Q: What surface of the target does this nanobody cover?

A: A helical face of the cell fate regulator YlbF from Eubacteriales, where hydrophobic side chains lie among glutamines and charged residues. All structures and shifts in binding here come from computation, not measurement.

Q: The target sequence is: MAKIDAALDLCVELGKILSETEEFQKMKEAEANLLHGEEARALVEGLQALQMEIQKKKLAGLQLTEEDKKRMQETEAKALANPLVKASFEAHEKFQGVMSLVSTKIREGINSNSQQMPTDEEEEEDLN

The starting nanobody, numbered sequentially along its chain, is: QVQLQESGGGLVQAGGSLRLSCKASGIFFFHYQTTWYRQAPGKERELVALITRFDTTDTVDSVKGRFTISRDNVQNTVYLEMNNLKPEDTAVYYCNALALFSSSDYWGQGTQVTVSS

Modelled complex:
Amino acid sequence: MAKIDAALDLCVELGKILSETEEFQKMKEAEANLLHGEEARALVEGLQALQMEIQKKKLAGLQLTEEDKKRMQETEAKALANPLVKASFEAHEKFQGVMSLVSTKIREGINSNSQQMPTDEEEEEDLN
Amino acid sequence: QVQLQESGGGLVQAGGSLRLSCKASGIFFFHYQTTWYRQAPGKERELVALITRFDTTDTVDSVKGRFTISRDNVQNTVYLEMNNLKPEDTAVYYCNALALFSSSDYWGQGTQVTVSS
């Protein structure tokens, strides 16, 4: 079995373990709660619509007005005041933190093996 | 580390179909608004289709009825189904994921679609 095949098999096993973490499960639960909350969904949909309006404006070469910036801030704050939206955002941020740690540990493993090659010491790739 | 990877482009004759895929790592598309853009040679990048985290979609008039955007949350992939392709659809197609609360977005590297007469 080639070394790359073994590494990919380990990645699948890692994914299984990650799916069982409290952080992943809380993220899935928060997503389900958000999807079934009509008010929370409407707040997120309103924010997404405003973000698209702003993005279209930027692509057309237009400058954002102070009113545009104020609308965005107010819409974001209103959405985050909803408990289901806040829970979804926080759970997502926490799981992204888990994935960042996973990436760090993968880099750590790569670096430990490069110390075993006295003529080739700098093979760092895919850094966060 | 967030990465978006487009695939499914290629050469197709007019009237044909292609399905583009954008697969994400480091994020879950469910938390992002995802947009397909395209850029033809010598032209500005333009919006083609979008999908919100709640599966509300929109497409630009020039492709309405021909292109469909969708998302598969299990595969963490967003698709663009392109039917009845025309030479005017020739472009590099890009996937973009826009975060809700940081104004940050992520871009893929693009996939070439070429429609010949």
């Amino acid at each position: 079995m080639a070394k790359i095949d073994a590494a990919l098999d380990l990645c699948v096993e890692l994914g299984k373990i990650l799916s069982e973490t409290e952080e992943f499960q809380k993220m899935k639960e928060a997503e389900a709660n958000l999807l079934h909350g009509e008010e929370a969904r409407a707040l997120v949909e309103g924010l997404q619509a405003l973000q698209m309006e702003i993005q279209k404006k930027k692509l057309a070469g237009l400058q954002l007005t102070e009113e545009d910036k104020k609308r965005m801030q107010e819409t974001e704050a209103k959405a985050l005041a909803n408990p289901l939206v806040k829970a979804s955002f926080e759970a997502h941020e926490k799981f992204q933190g888990v994935m960042s740690l996973v990436s760090t540990k993968i880099r750590e493993g790569i670096n430990s093996n490069s110390q075993q090659m006295p003529t080739d010491e700098e093979e760092e790739e895919d850094l966060n | 580390q967030v990465q978006l990877q487009e695939s499914g482009g290629g050469l197709v004759q007019a009237g044909g179909s292609l399905r583009l895929s954008c697969k994400a790592s480091g994020i879950f598309f469910f938390h992002y608004q995802t947009t397909w853009y395209r850029q033809a040679p010598g032209k500005e990048r333009e919006l083609v289709a979008l999908i919100t985290r709640f599966d509300t979609t929109d497409t630009v008039d020039s492709v309405k009825g021909r292109f469909t955007i969708s998302r598969d949350n299990v595969q963490n992939t967003v698709y663009l189904e392109m039917n009845n392709l025309k030479p005017e659809d020739t472009a590099v197609y890009y996937c973009n994921a826009l975060a809700l609360f940081s104004s940050s977005d992520y871009w893929g590297q693009g996939t070439q679609v070429t429609v010949s007469s």

What does Arg53→Ile do in CDR2?

A: Arg53 forms a salt bridge with target Glu31. Predicted binding is greatly improved, and this mutant becomes the current lead. Ile53 rests against target Val44, while binder Tyr37 gains packing on target Gln55 and binder Thr56 a hydrogen bond to target Arg41. A compact side chain probably suits this partly hydrophobic spot better than a long, charged one.

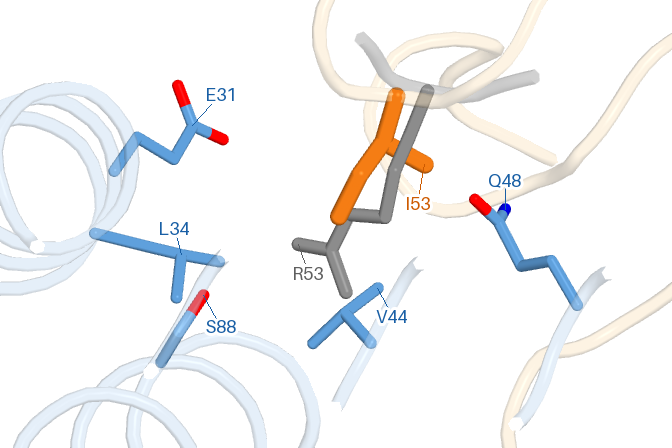
Arg53→Ile near target Glu31 and Val44, with the old side chain gray, the new one orange and target residues blue. In every panel, a dashed line is a polar contact in that particular model; the description keeps to bonds found in a majority of the models.

Q: And Phe54→Asp next door?

A: Phe54 lies across target Leu34, Leu35, Arg41, Val44 and Glu45. Computed binding falls sharply. The mutant cannot be placed reliably on the target, but aspartate presumably gives up a broad nonpolar contact and brings negative charge near Glu45.

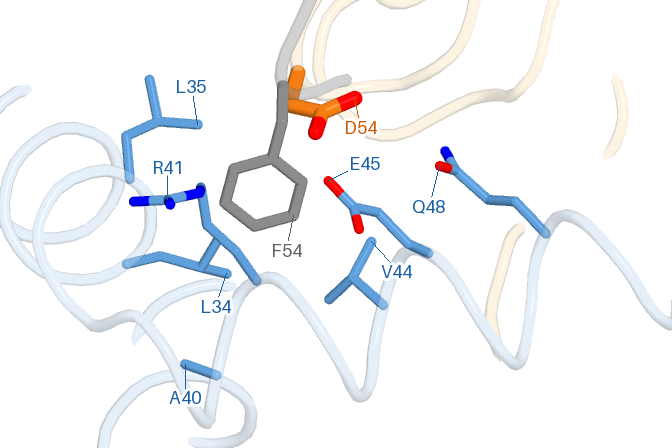
Phe54→Asp with target Leu34, Leu35, Arg41, Val44 and Glu45.

Q: What about Leu98→His in CDR3?

A: Leu98 leans on target Gln51. The mutant is predicted to bind more weakly. Histidine still meets Gln51, but the binder's framework Tyr37 loses its hydrogen bond and packing with target Gln55, so the cost may lie in disturbing a neighbor.

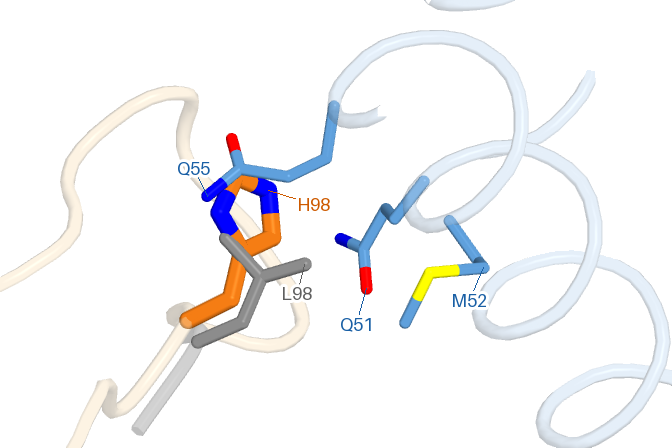
Leu98→His with target Gln51, Met52 and Gln55.

Q: How does Phe28→Tyr fare in CDR1?

A: In the current lead, Phe28 touches target Phe95. Predicted binding is essentially unchanged, so phenylalanine stays. Tyrosine lies against target Met27 and Glu31 and hydrogen-bonds to target Lys28 and Glu31, while binder His31 loses its packing on Glu31. The gains and losses may cancel.

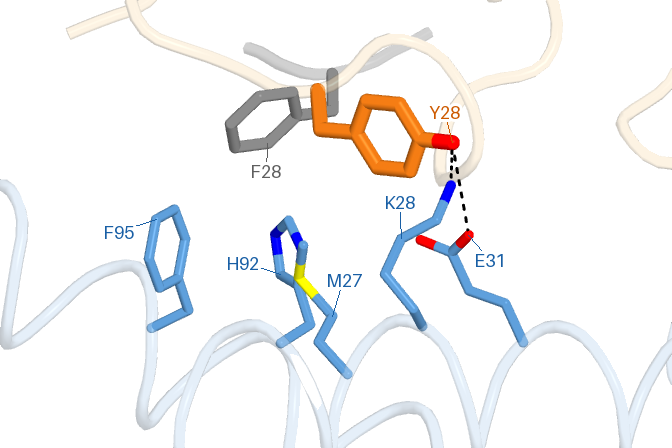
Phe28→Tyr with target Met27, Lys28, Glu31 and Phe95.

Q: What happens with Leu98→Glu?

A: Replacing the leucine beside target Gln51 with an acid reduces predicted binding. Glutamate keeps that contact, but binder Tyr37 again parts from target Gln55, and binder Thr56 loses its hydrogen bond to target Glu45. A charged group may be costly to bury here.

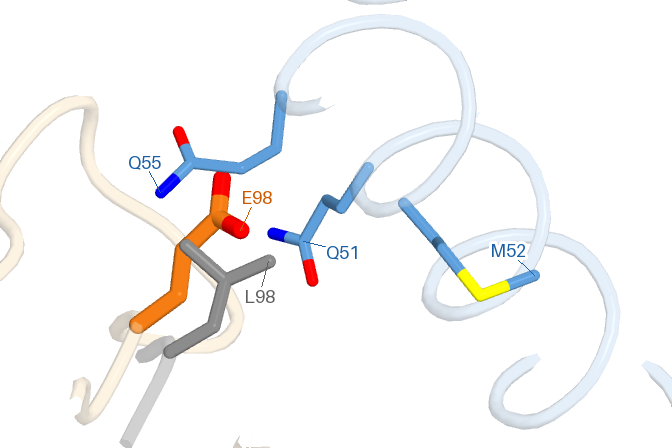
Leu98→Glu with target Gln51, Met52 and Gln55.

Q: And Phe28→Asn?

A: This removes the ring that meets target Phe95. Computed binding stays about level, and the change is not kept. Asparagine only grazes target Met27, Glu31 and His92, while binder Phe30 gains contact with target Leu34. Together with the tyrosine mutant, this suggests a tolerant position.

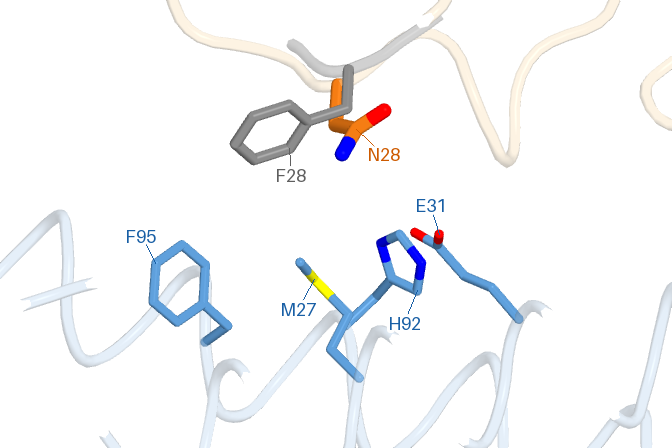
Phe28→Asn with target Met27, Glu31, His92 and Phe95.

Q: What does Leu98→Gly do?

A: It deletes the side chain lying against target Gln51, and computed binding goes down. Glycine makes no lasting target contact, and binder Thr56 loses its hydrogen bonds. As with histidine and glutamate, binder Tyr37 stops packing against target Gln55, suggesting that leucine's nonpolar bulk supports that neighboring contact.

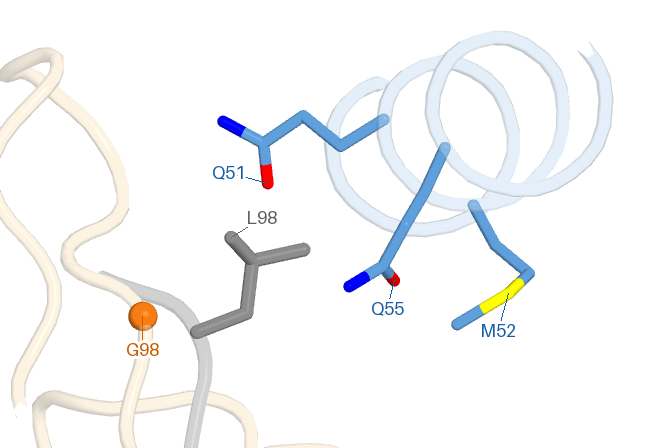
Leu98→Gly with target Gln51, Met52 and Gln55.

Q: How about Thr56→Ser in CDR2?

A: Thr56 hydrogen-bonds to target Arg41 and Glu45. Predicted binding is about the same, and threonine remains. Serine only brushes those residues, so the bonds probably add little, as is common when water can supply alternatives.

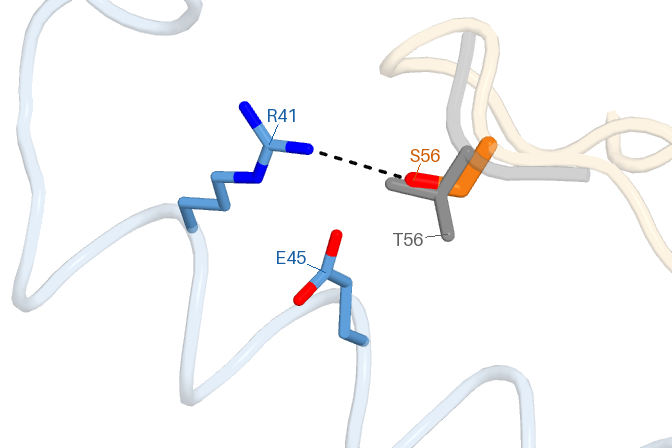
Thr56→Ser with target Arg41 and Glu45.

Q: And Phe30→Ile in CDR1?

A: Phe30 sits against target Glu31 and Leu35. This mutant is predicted to bind more weakly. Isoleucine finds no stable contact, and binder Leu100 loses both its packing on target Gln48 and its backbone hydrogen bond to target Gln51. Hydrophobicity alone seems insufficient without the ring's reach.

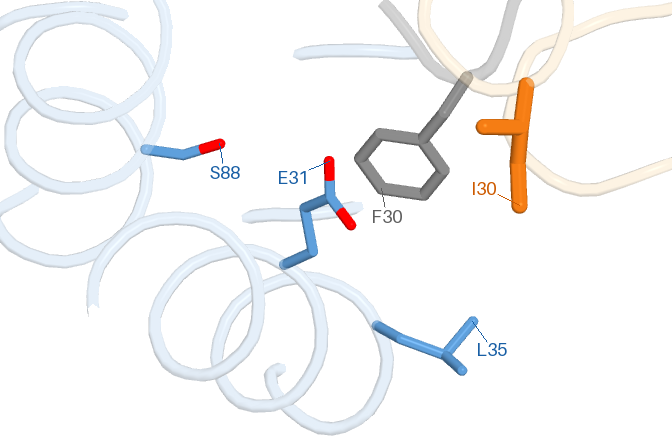
Phe30→Ile with target Glu31, Leu35 and Ser88.

Q: What comes of Leu100→His in CDR3?

A: Leu100 nestles among target Val44, Leu47 and Gln48, with its backbone hydrogen-bonded to target Gln51. Predicted binding is greatly reduced. No trustworthy bound arrangement emerges, so the new contacts are unknown, but a rigid polar ring probably fits this largely nonpolar patch poorly.

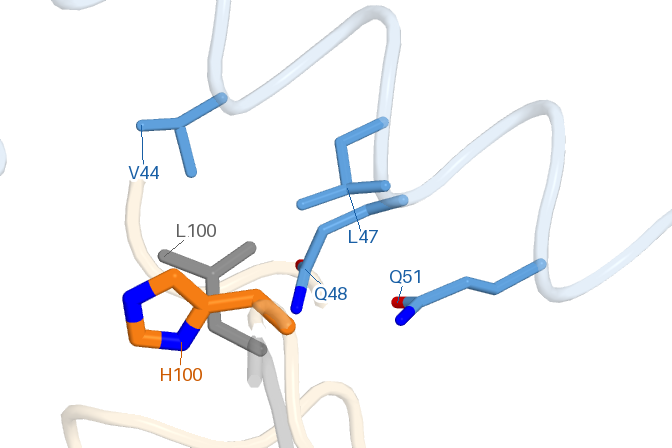
Leu100→His with target Val44, Leu47, Gln48 and Gln51.

Q: What about Gln33→Leu in CDR1?

A: Gln33 touches target Gln48. Computed binding goes up, and the change joins Ile53 in the current lead. Leucine keeps that contact and adds target Met52, whose nonpolar side chain is a likely better match for leucine than for an amide. Binder Thr52 also gains a hydrogen bond to target Glu45, and Ile53 a backbone hydrogen bond to Gln48.

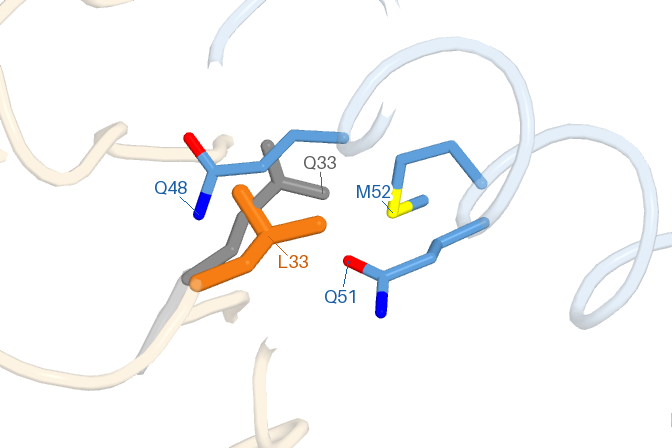
Gln33→Leu with target Gln48, Gln51 and Met52.

Q: How does Phe30→Arg fare?

A: Phe30 now covers target Glu31, Leu34 and Leu35. Predicted binding is reduced. Arginine forms a salt bridge with Glu31 but leaves the leucines, and hydrogen bonds from CDR2 disappear. The charge pair apparently cannot repay the lost aromatic packing.

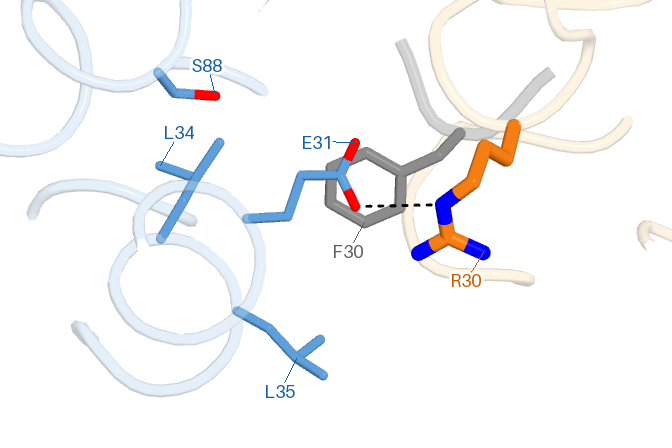
Phe30→Arg with target Glu31, Leu34 and Leu35.

Q: And Ile53→Gln?

A: Ile53 contacts target Val44 and Gln48, with a backbone hydrogen bond to the latter. Computed binding goes down. Glutamine retains only Val44, and binder Thr52 and Thr56 lose their hydrogen bonds to the target. Like arginine, it may be too long and polar to seat this loop well.

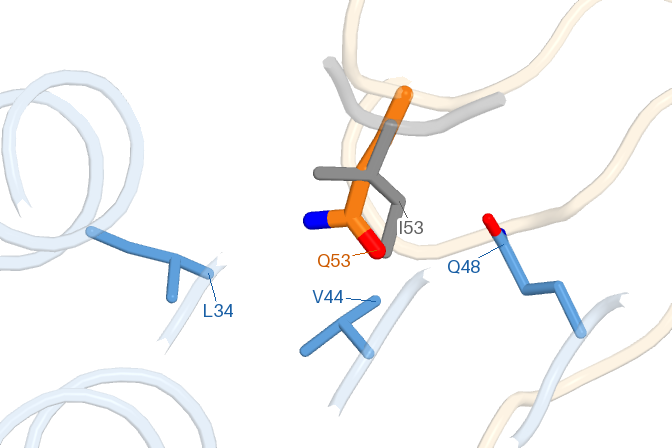
Ile53→Gln with target Leu34, Val44 and Gln48.

Q: What does Leu50→Tyr do in CDR2?

A: Leu50 rests on target Met52. The mutant is predicted to bind more tightly and becomes the current lead, keeping Leu33 and Ile53. Tyrosine meets the same methionine, perhaps more favorably because aromatic rings pair well with sulfur. Nearby contacts shift too, with binder Thr52 replacing Leu33 against target Gln48, so the cause is uncertain.

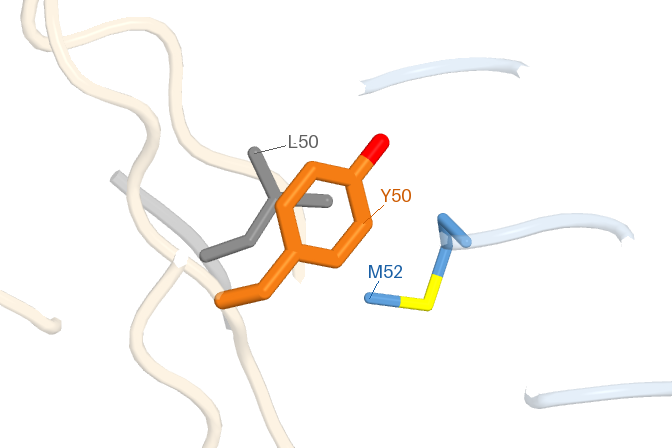
Leu50→Tyr with target Met52.

Q: What happens with Leu100→Ala?

A: This trims the side chain lodged among target Val44, Leu47 and Gln48. Predicted binding is reduced. Alanine preserves the backbone hydrogen bond to target Gln51 but loses the packing. Taken with histidine, this suggests the site needs both bulk and nonpolar character.

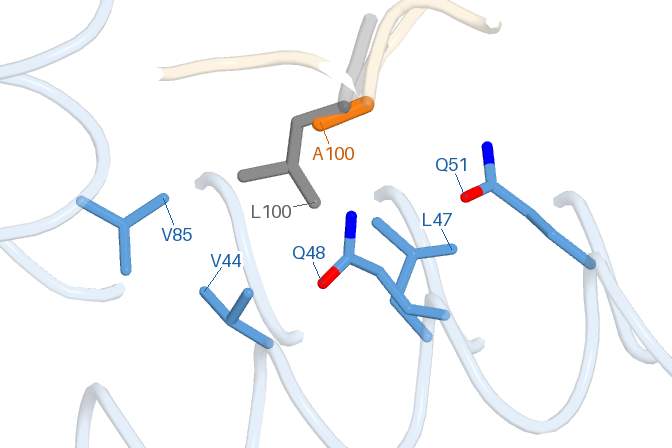
Leu100→Ala with target Val44, Leu47, Gln48 and Gln51.

Q: How about Ser102→Gly in CDR3?

A: Ser102 only skims target Gln51. Computed binding hardly moves, so serine stays. Glycine makes glancing contact with target Glu76, and neither residue seems to contribute much.

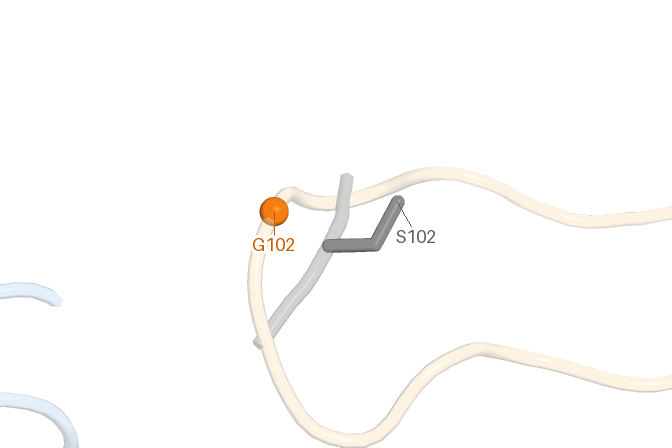
Ser102→Gly, with no target residue near enough to be drawn.

Q: And Ile53→Thr?

A: Ile53 still lies against target Val44 and Gln48. Predicted binding is roughly unchanged, and isoleucine is retained. Threonine keeps the Val44 contact and the backbone bond to Gln48, and trades packing on Gln48 for a side-chain hydrogen bond. Given the arginine and glutamine results, a compact, beta-branched shape may matter more here than hydrophobicity alone.

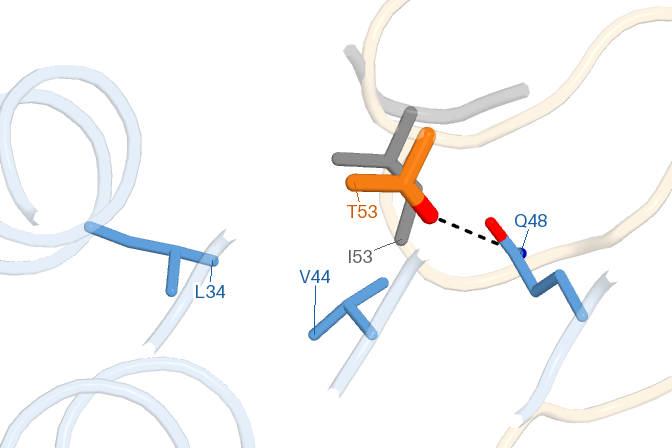
Ile53→Thr with target Leu34, Val44 and Gln48.

Q: Which design comes out best overall?

A: The one combining Gln33→Leu, Leu50→Tyr and Arg53→Ile. It is predicted to bind far more tightly than the starting nanobody, and its interface is modelled with confidence.

Its sequence is: QVQLQESGGGLVQAGGSLRLSCKASGIFFFHYLTTWYRQAPGKERELVAYITIFDTTDTVDSVKGRFTISRDNVQNTVYLEMNNLKPEDTAVYYCNALALFSSSDYWGQGTQVTVSS

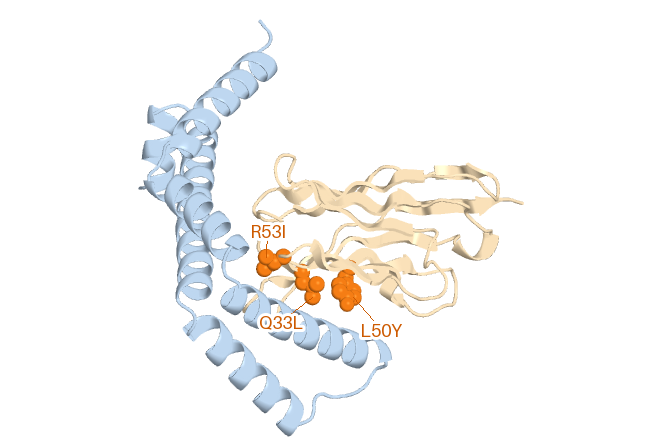
The whole final complex, with the target pale blue, the binder pale orange and the side chains of binder Leu33, Tyr50 and Ile53 as orange spheres.

Q: So what does this target want from a binder?

A: The predictions favor well-fitted nonpolar side chains along its helices. Binder Phe54 and Phe30 supply aromatic rings over target Leu34 and Leu35, Leu100 fills the patch by target Val44 and Leu47, and Leu98 lies against target Gln51. Binder position 53 prefers compact, branched isoleucine or threonine, while binder Leu33 and Tyr50 suit target Met52. Binder Phe101 also spans a broad patch including target Leu80, Val85 and Phe89, though no mutant tests its importance.

Binder positions 28, 56 and 102 tolerate the changes tried. The predictions disfavor shrinking the side chains at binder positions 30, 54, 98 and 100 or making them polar, placing a long polar residue at 53, and trading close packing for a salt bridge to target Glu31.